Shaping a minibinder interface against RecX

The target was the regulatory protein RecX from Micrococcales, possibly a single domain of it: MAGAELTEHAREAILRTLTAAPKSRRQLMDAMTRKGYPSEVLEPILDRFEEVGLVDDAEYAGMIVRTRHGERGLSRRAIAQELRRKGIDDETATGALDQVDDDDEHDAARELVQRRLARTTGLDREVRTRRVVGMLARKGYSPGLALTLVREELAREGEEADDEPYGGFDDL

The starting binder was a 74-residue helical design: MKKIIKKIEKKIKNIAELAADMEFLISEKIKKAHHHHHHHHHHHSEEGIFILMKRLIKKMSDELEEIYELIKEL

The site was mostly helical. Target residues L15, L18, V52 and L54 offered nonpolar surface, along with the partly polar T19, while R11, E12, R16, R48 and E59 supplied charges. The binder met this surface with two helices. All structures and changes in binding were computed, and none was checked by experiment. Each trial was made on the baseline, meaning the best design up to that point.

The first trial combined the binder mutations D21K and R55A, and was predicted to weaken binding. On the first helix, D21 had formed a salt bridge with target R11 and rested against L15; on the second, R55 had paired with target E59. The variant could not be placed reliably. Reversing one charge and removing another probably cost those pairings, though the effects could not be separated. Neither mutation was kept.

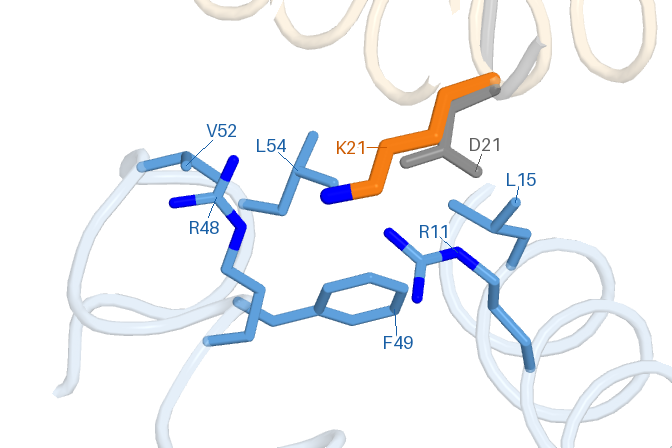
D21K laid onto the earlier pose, with the old side chain in gray, the new one in orange and target residues, including R11 and L15, in blue. The close-ups each come from a single predicted structure, whose polar contacts are dashed; a bond that most other predictions lack is treated as absent in the text.

Trial 2, F24N, was inferior by the score and was dropped. On the first helix, the phenylalanine had lain against target E12, L15 and R16, and with asparagine no dependable pose emerged. A small polar amide is presumably a poor cover for a leucine and the carbon stems of charged side chains.

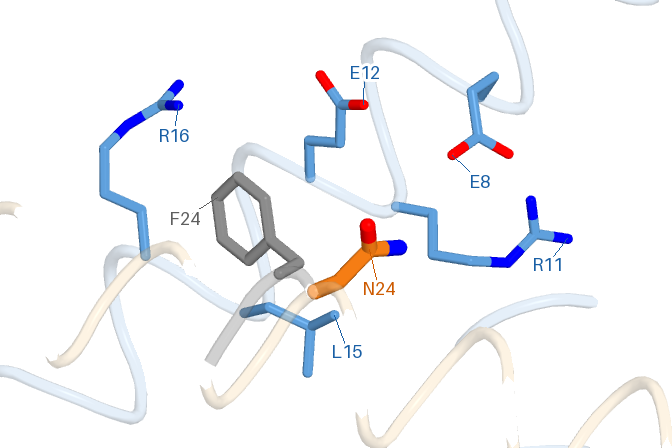
F24N beside target E12, L15 and R16.

Trial 3, F24L, left predicted binding about the same. Leucine retained target E12 and L15 and touched R11 in place of R16. Elsewhere, contacts were traded: binder L56 reached target V52, for example, while binder N14 lost its hydrogen bond to target R48. Nonpolar character seemed to matter more than an aromatic ring, but F24 stayed.

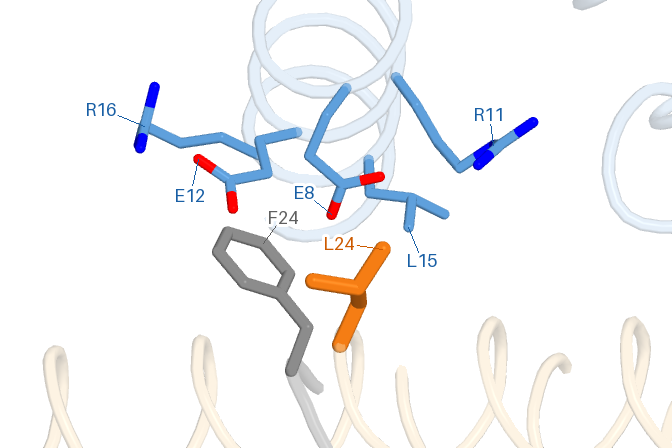
F24L with target R11, E12, L15 and R16.

In trial 4, R55K was predicted to strengthen binding. Lysine preserved the arginine's salt bridge to target E59 and added a hydrogen bond to the backbone of G53, in a target loop. Its compact charged tip may have fitted better between those partners. K55 joined the baseline.

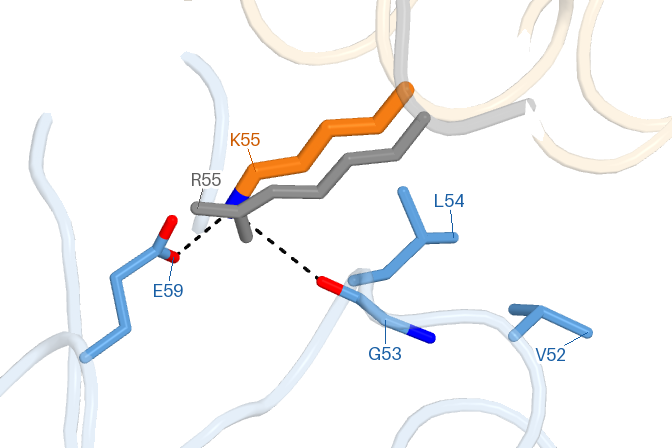
R55K near target G53 and E59.

Trial 5 paired E17D with F24Q, giving what was expected to be a much weaker binder. On the first helix, E17 had formed a salt bridge with target R48, and F24 had covered target E12 and L15. The new complex was too uncertain to interpret. Another amide at position 24 was a plausible cause, although the shorter acid could have contributed. Both were discarded.

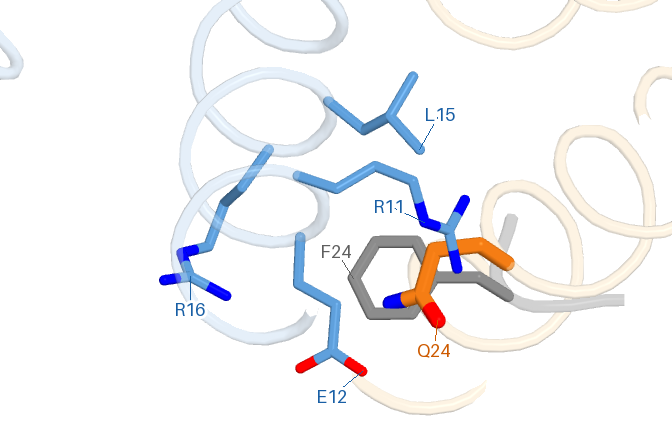
F24Q among target R11, E12, L15 and R16.

Trial 6 put S45L and K59W into the second helix, and the result was inferior by the score. Leucine settled against target T19, which serine had only grazed. Tryptophan maintained lysine's contact with target V52 and added a hydrogen bond to the E51 backbone. These apparent gains did not explain the decline, and the baseline stood.

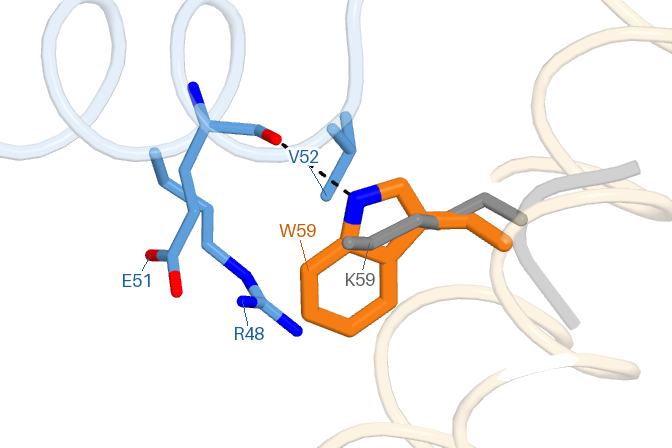
K59W alongside target R48, E51 and V52.

L52H, in trial 7, was predicted to weaken binding greatly. This second-helix leucine had nestled against target L18, T19 and L54, whereas the histidine variant had no trustworthy placement. Burying a polar ring among leucines probably meant giving up water without adequate hydrogen bonds in return. The mutation was rejected.

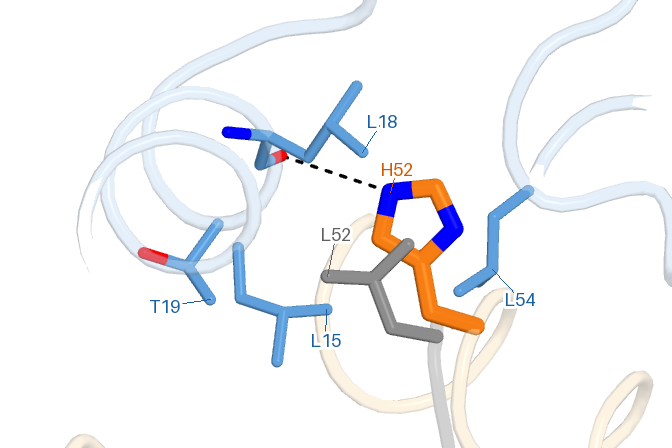
L52H facing target L15, L18, T19 and L54.

Trial 8, N14K with E28R, came out about level by the score. On the first helix, position 14 exchanged its hydrogen bond to target R48 for a salt bridge to E51. Position 28 lost its salt bridge to target R16 and, though touching that residue, now brought a like charge close to it. Binder D21 also gained a bridge to target R48. Gains and losses may have cancelled, and neither mutation was retained.

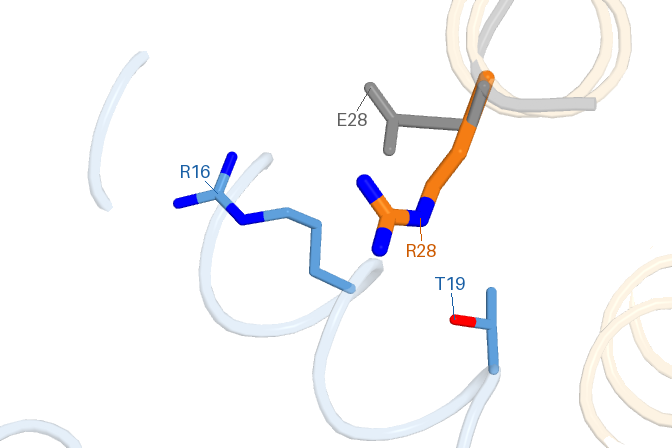
E28R next to target R16 and T19.

With L52M, trial 9 produced what was expected to be a stronger binder. Methionine lay against target L18 and L54, as leucine had, but lacked the T19 contact in this model. The contacts alone did not account for the gain; perhaps a flexible, still nonpolar chain followed the surface more comfortably. M52 was carried forward.

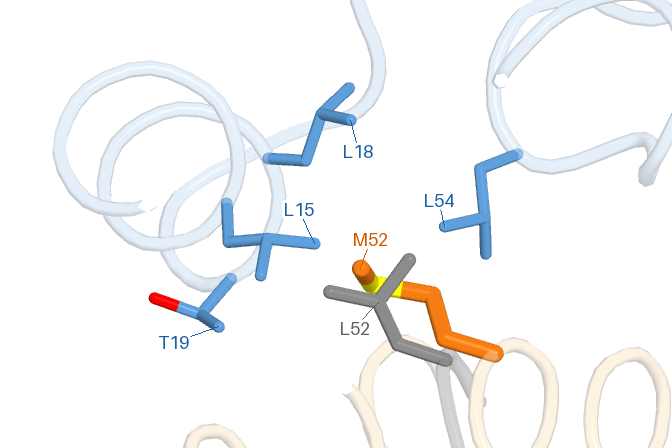
L52M with target L15, L18, T19 and L54.

Trial 10, D21E, was inferior by the score. Aspartate had formed a salt bridge with target R11 and touched L15. Glutamate, longer by one methylene, leaned on both but made its salt bridge with target R48 instead. That suggested that the placement of the charge mattered, even with its sign unchanged. D21 remained.

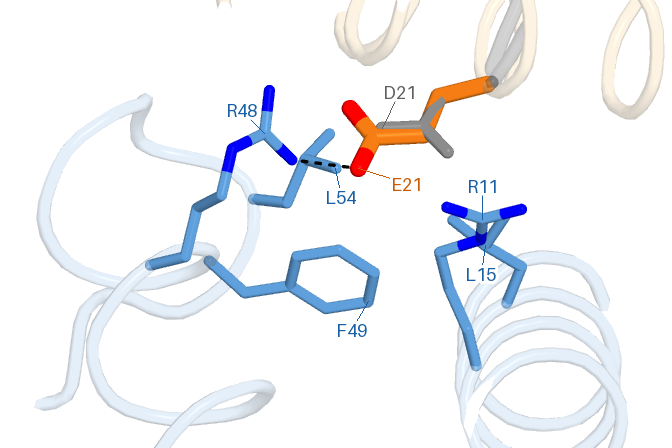
D21E amid target R11, L15 and R48.

In trial 11, K59A proved superior by the score. In this baseline the lysine only brushed target E51 and V52, whereas alanine sat against V52. Binder E63 gained a salt bridge to target R48, and binder L18 lost contact with target V52. A small side chain may have let the helix settle more favorably than lysine did. A59 entered the baseline.

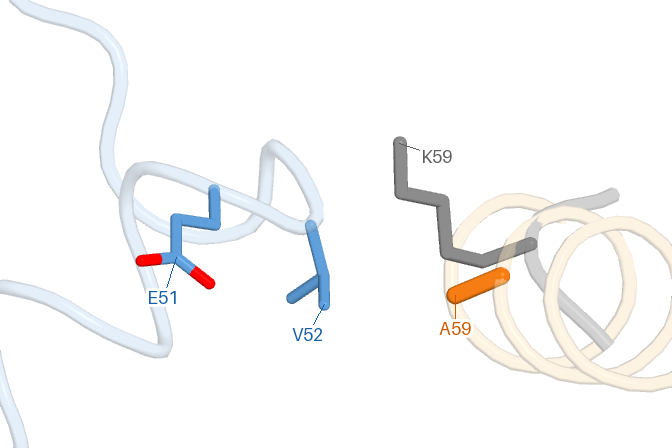
K59A beside target E51 and V52.

Trial 12 tested E17D alone, with little change in predicted binding. E17 was by now paired with target R11, which the shorter aspartate scarcely reached, so that bridge appeared dispensable. This pointed toward F24Q as the main problem in trial 5, although the baseline had changed since then. E17 was left in place.

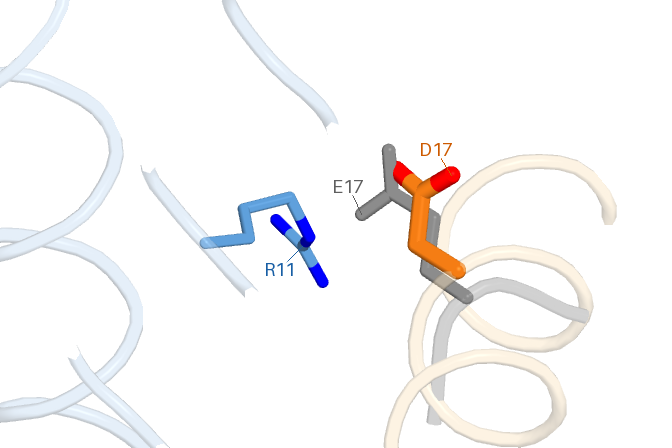
E17D near target R11.

Trial 13 brought K32L and G48N together, and they were predicted to strengthen binding. On the first helix, K32 had skimmed target T19, and leucine made no lasting contact. On the second, glycine had offered no steady contact, but asparagine rested on target T19 and hydrogen-bonded to the backbone of T19 and A20. Those bonds offered a plausible explanation, though neither mutation was tested alone. Both were adopted.

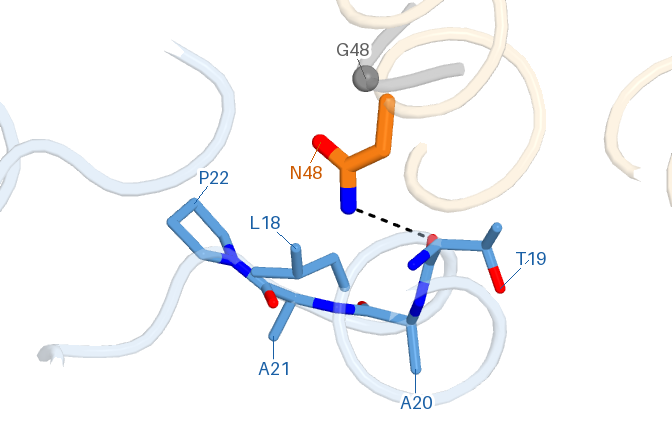
G48N with target L18, T19, A20, A21 and P22.

The binder mutation A20G, in trial 14, made no appreciable difference by the score. Neither residue at this first-helix position engaged the target consistently. Glycine often destabilizes helices, but no penalty was evident here. The baseline kept its alanine.

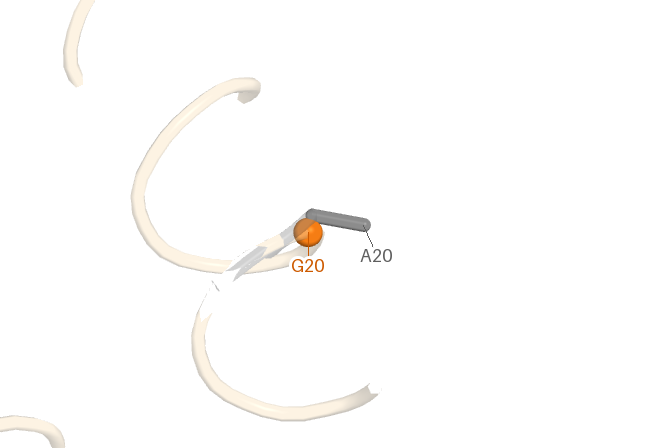
A20G on the binder, with no target residue near enough to draw.

Trial 15, F24H, was expected to give a weaker binder. Histidine still met target E12 and L15 but lost R16, and binder M52 lost contact with target L15. Since leucine had also given up R16 without a penalty, the ring's polarity was the likelier cause. F24 was retained.

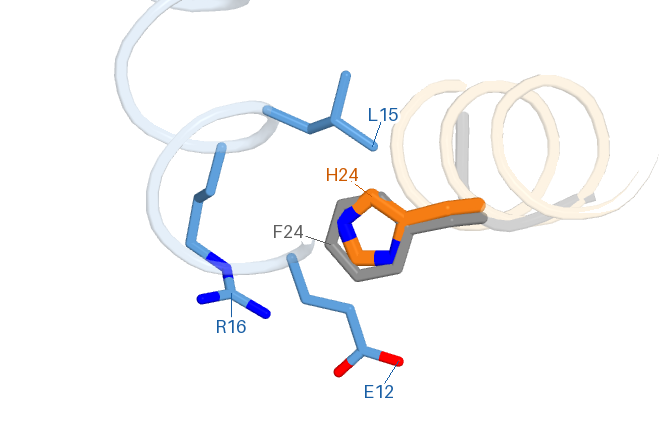
F24H against target E12, L15 and R16.

Trial 16 combined M1P with F24V, and predicted binding held about steady. Position 1, at the binder's tip, had no stable target contact before or after. Valine covered target E12 and L15, while binder E28 took up packing against target R16. This again fitted a preference for nonpolar side chains at position 24. Neither mutation was carried forward.

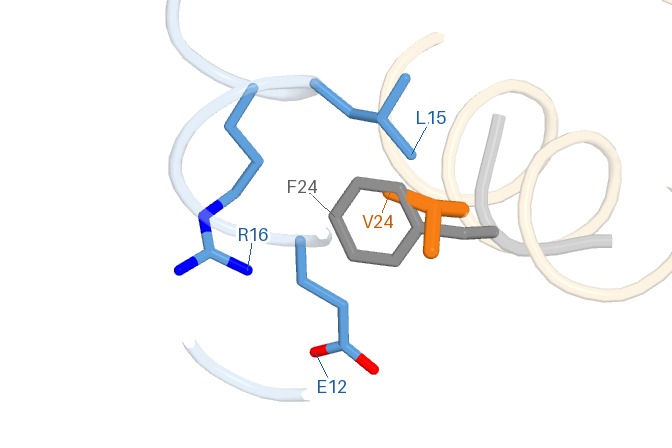
F24V beside target E12, L15 and R16.

In trial 17, N14L was roughly equal to the baseline by the score. Asparagine now made only glancing contact with target R48, and leucine lay more fully against it. That extra packing apparently added little, and N14 stayed.

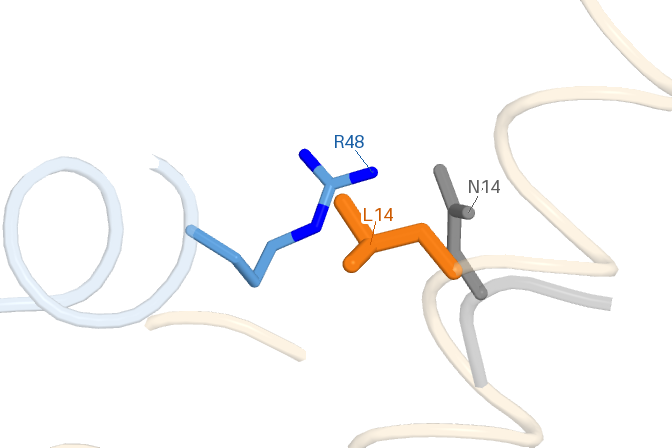
N14L next to target R48.

Trial 18, Y68K, was predicted to leave binding essentially unchanged. Neither tyrosine nor lysine, near the end of the second helix, had a persistent target partner, which probably explained the indifference. The mutation was not taken up.

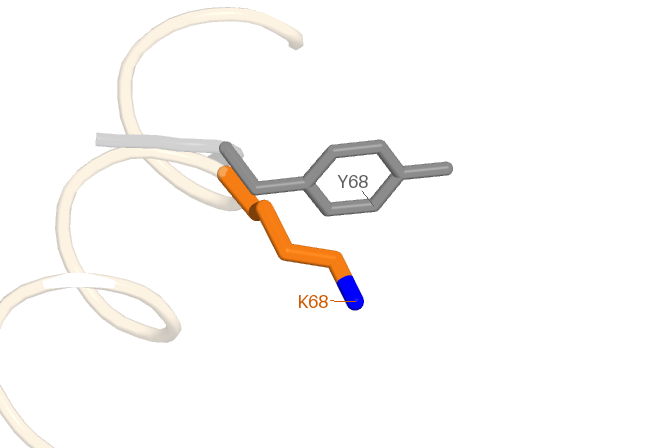
Y68K, with no target residue close enough to show.

The best design was therefore the one from trial 13, carrying K32L, G48N, L52M, R55K and K59A. It had a confidently modelled interface and was expected to be a far stronger binder than the start. Its sequence was: MKKIIKKIEKKIKNIAELAADMEFLISEKIKLAHHHHHHHHHHHSEENIFIMMKKLIKAMSDELEEIYELIKEL

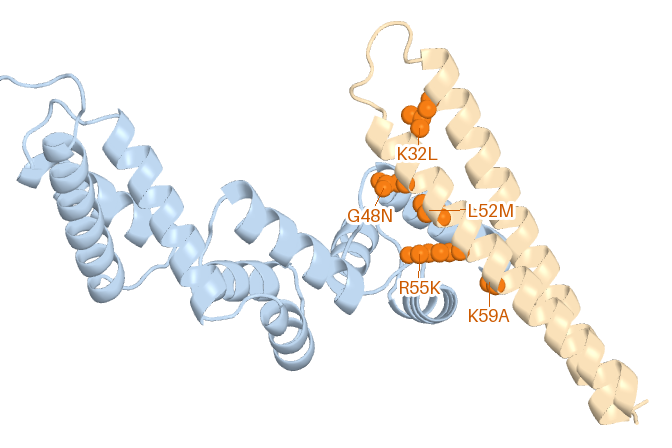
The whole final complex, with the target in pale blue, the binder in pale orange and side chains that differ from the start as orange spheres.

For this target, the predictions favored a nonpolar anchor on each binder helix. Position 24, over target E12, L15 and R16, was well served by phenylalanine, with leucine and valine tolerated. Position 52, against target L15, L18, T19 and L54, did best with methionine. Binder I49 and L56, never varied, extended the packing, and a small alanine suited position 59 opposite target V52.

Around those anchors, the favored design placed polar groups with suitable reach: aspartate at 21 for target R11, lysine at 55 for target G53 and E59, and asparagine at 48, introduced together with L32, for the target backbone at T19 and A20. The salt bridges from binder E17 and E28 seemed more negotiable. The predictions argued against polar side chains at 24 or 52, a longer acid at 21, the combined charge changes at 21 and 55, and the bulky pairing of L45 with W59.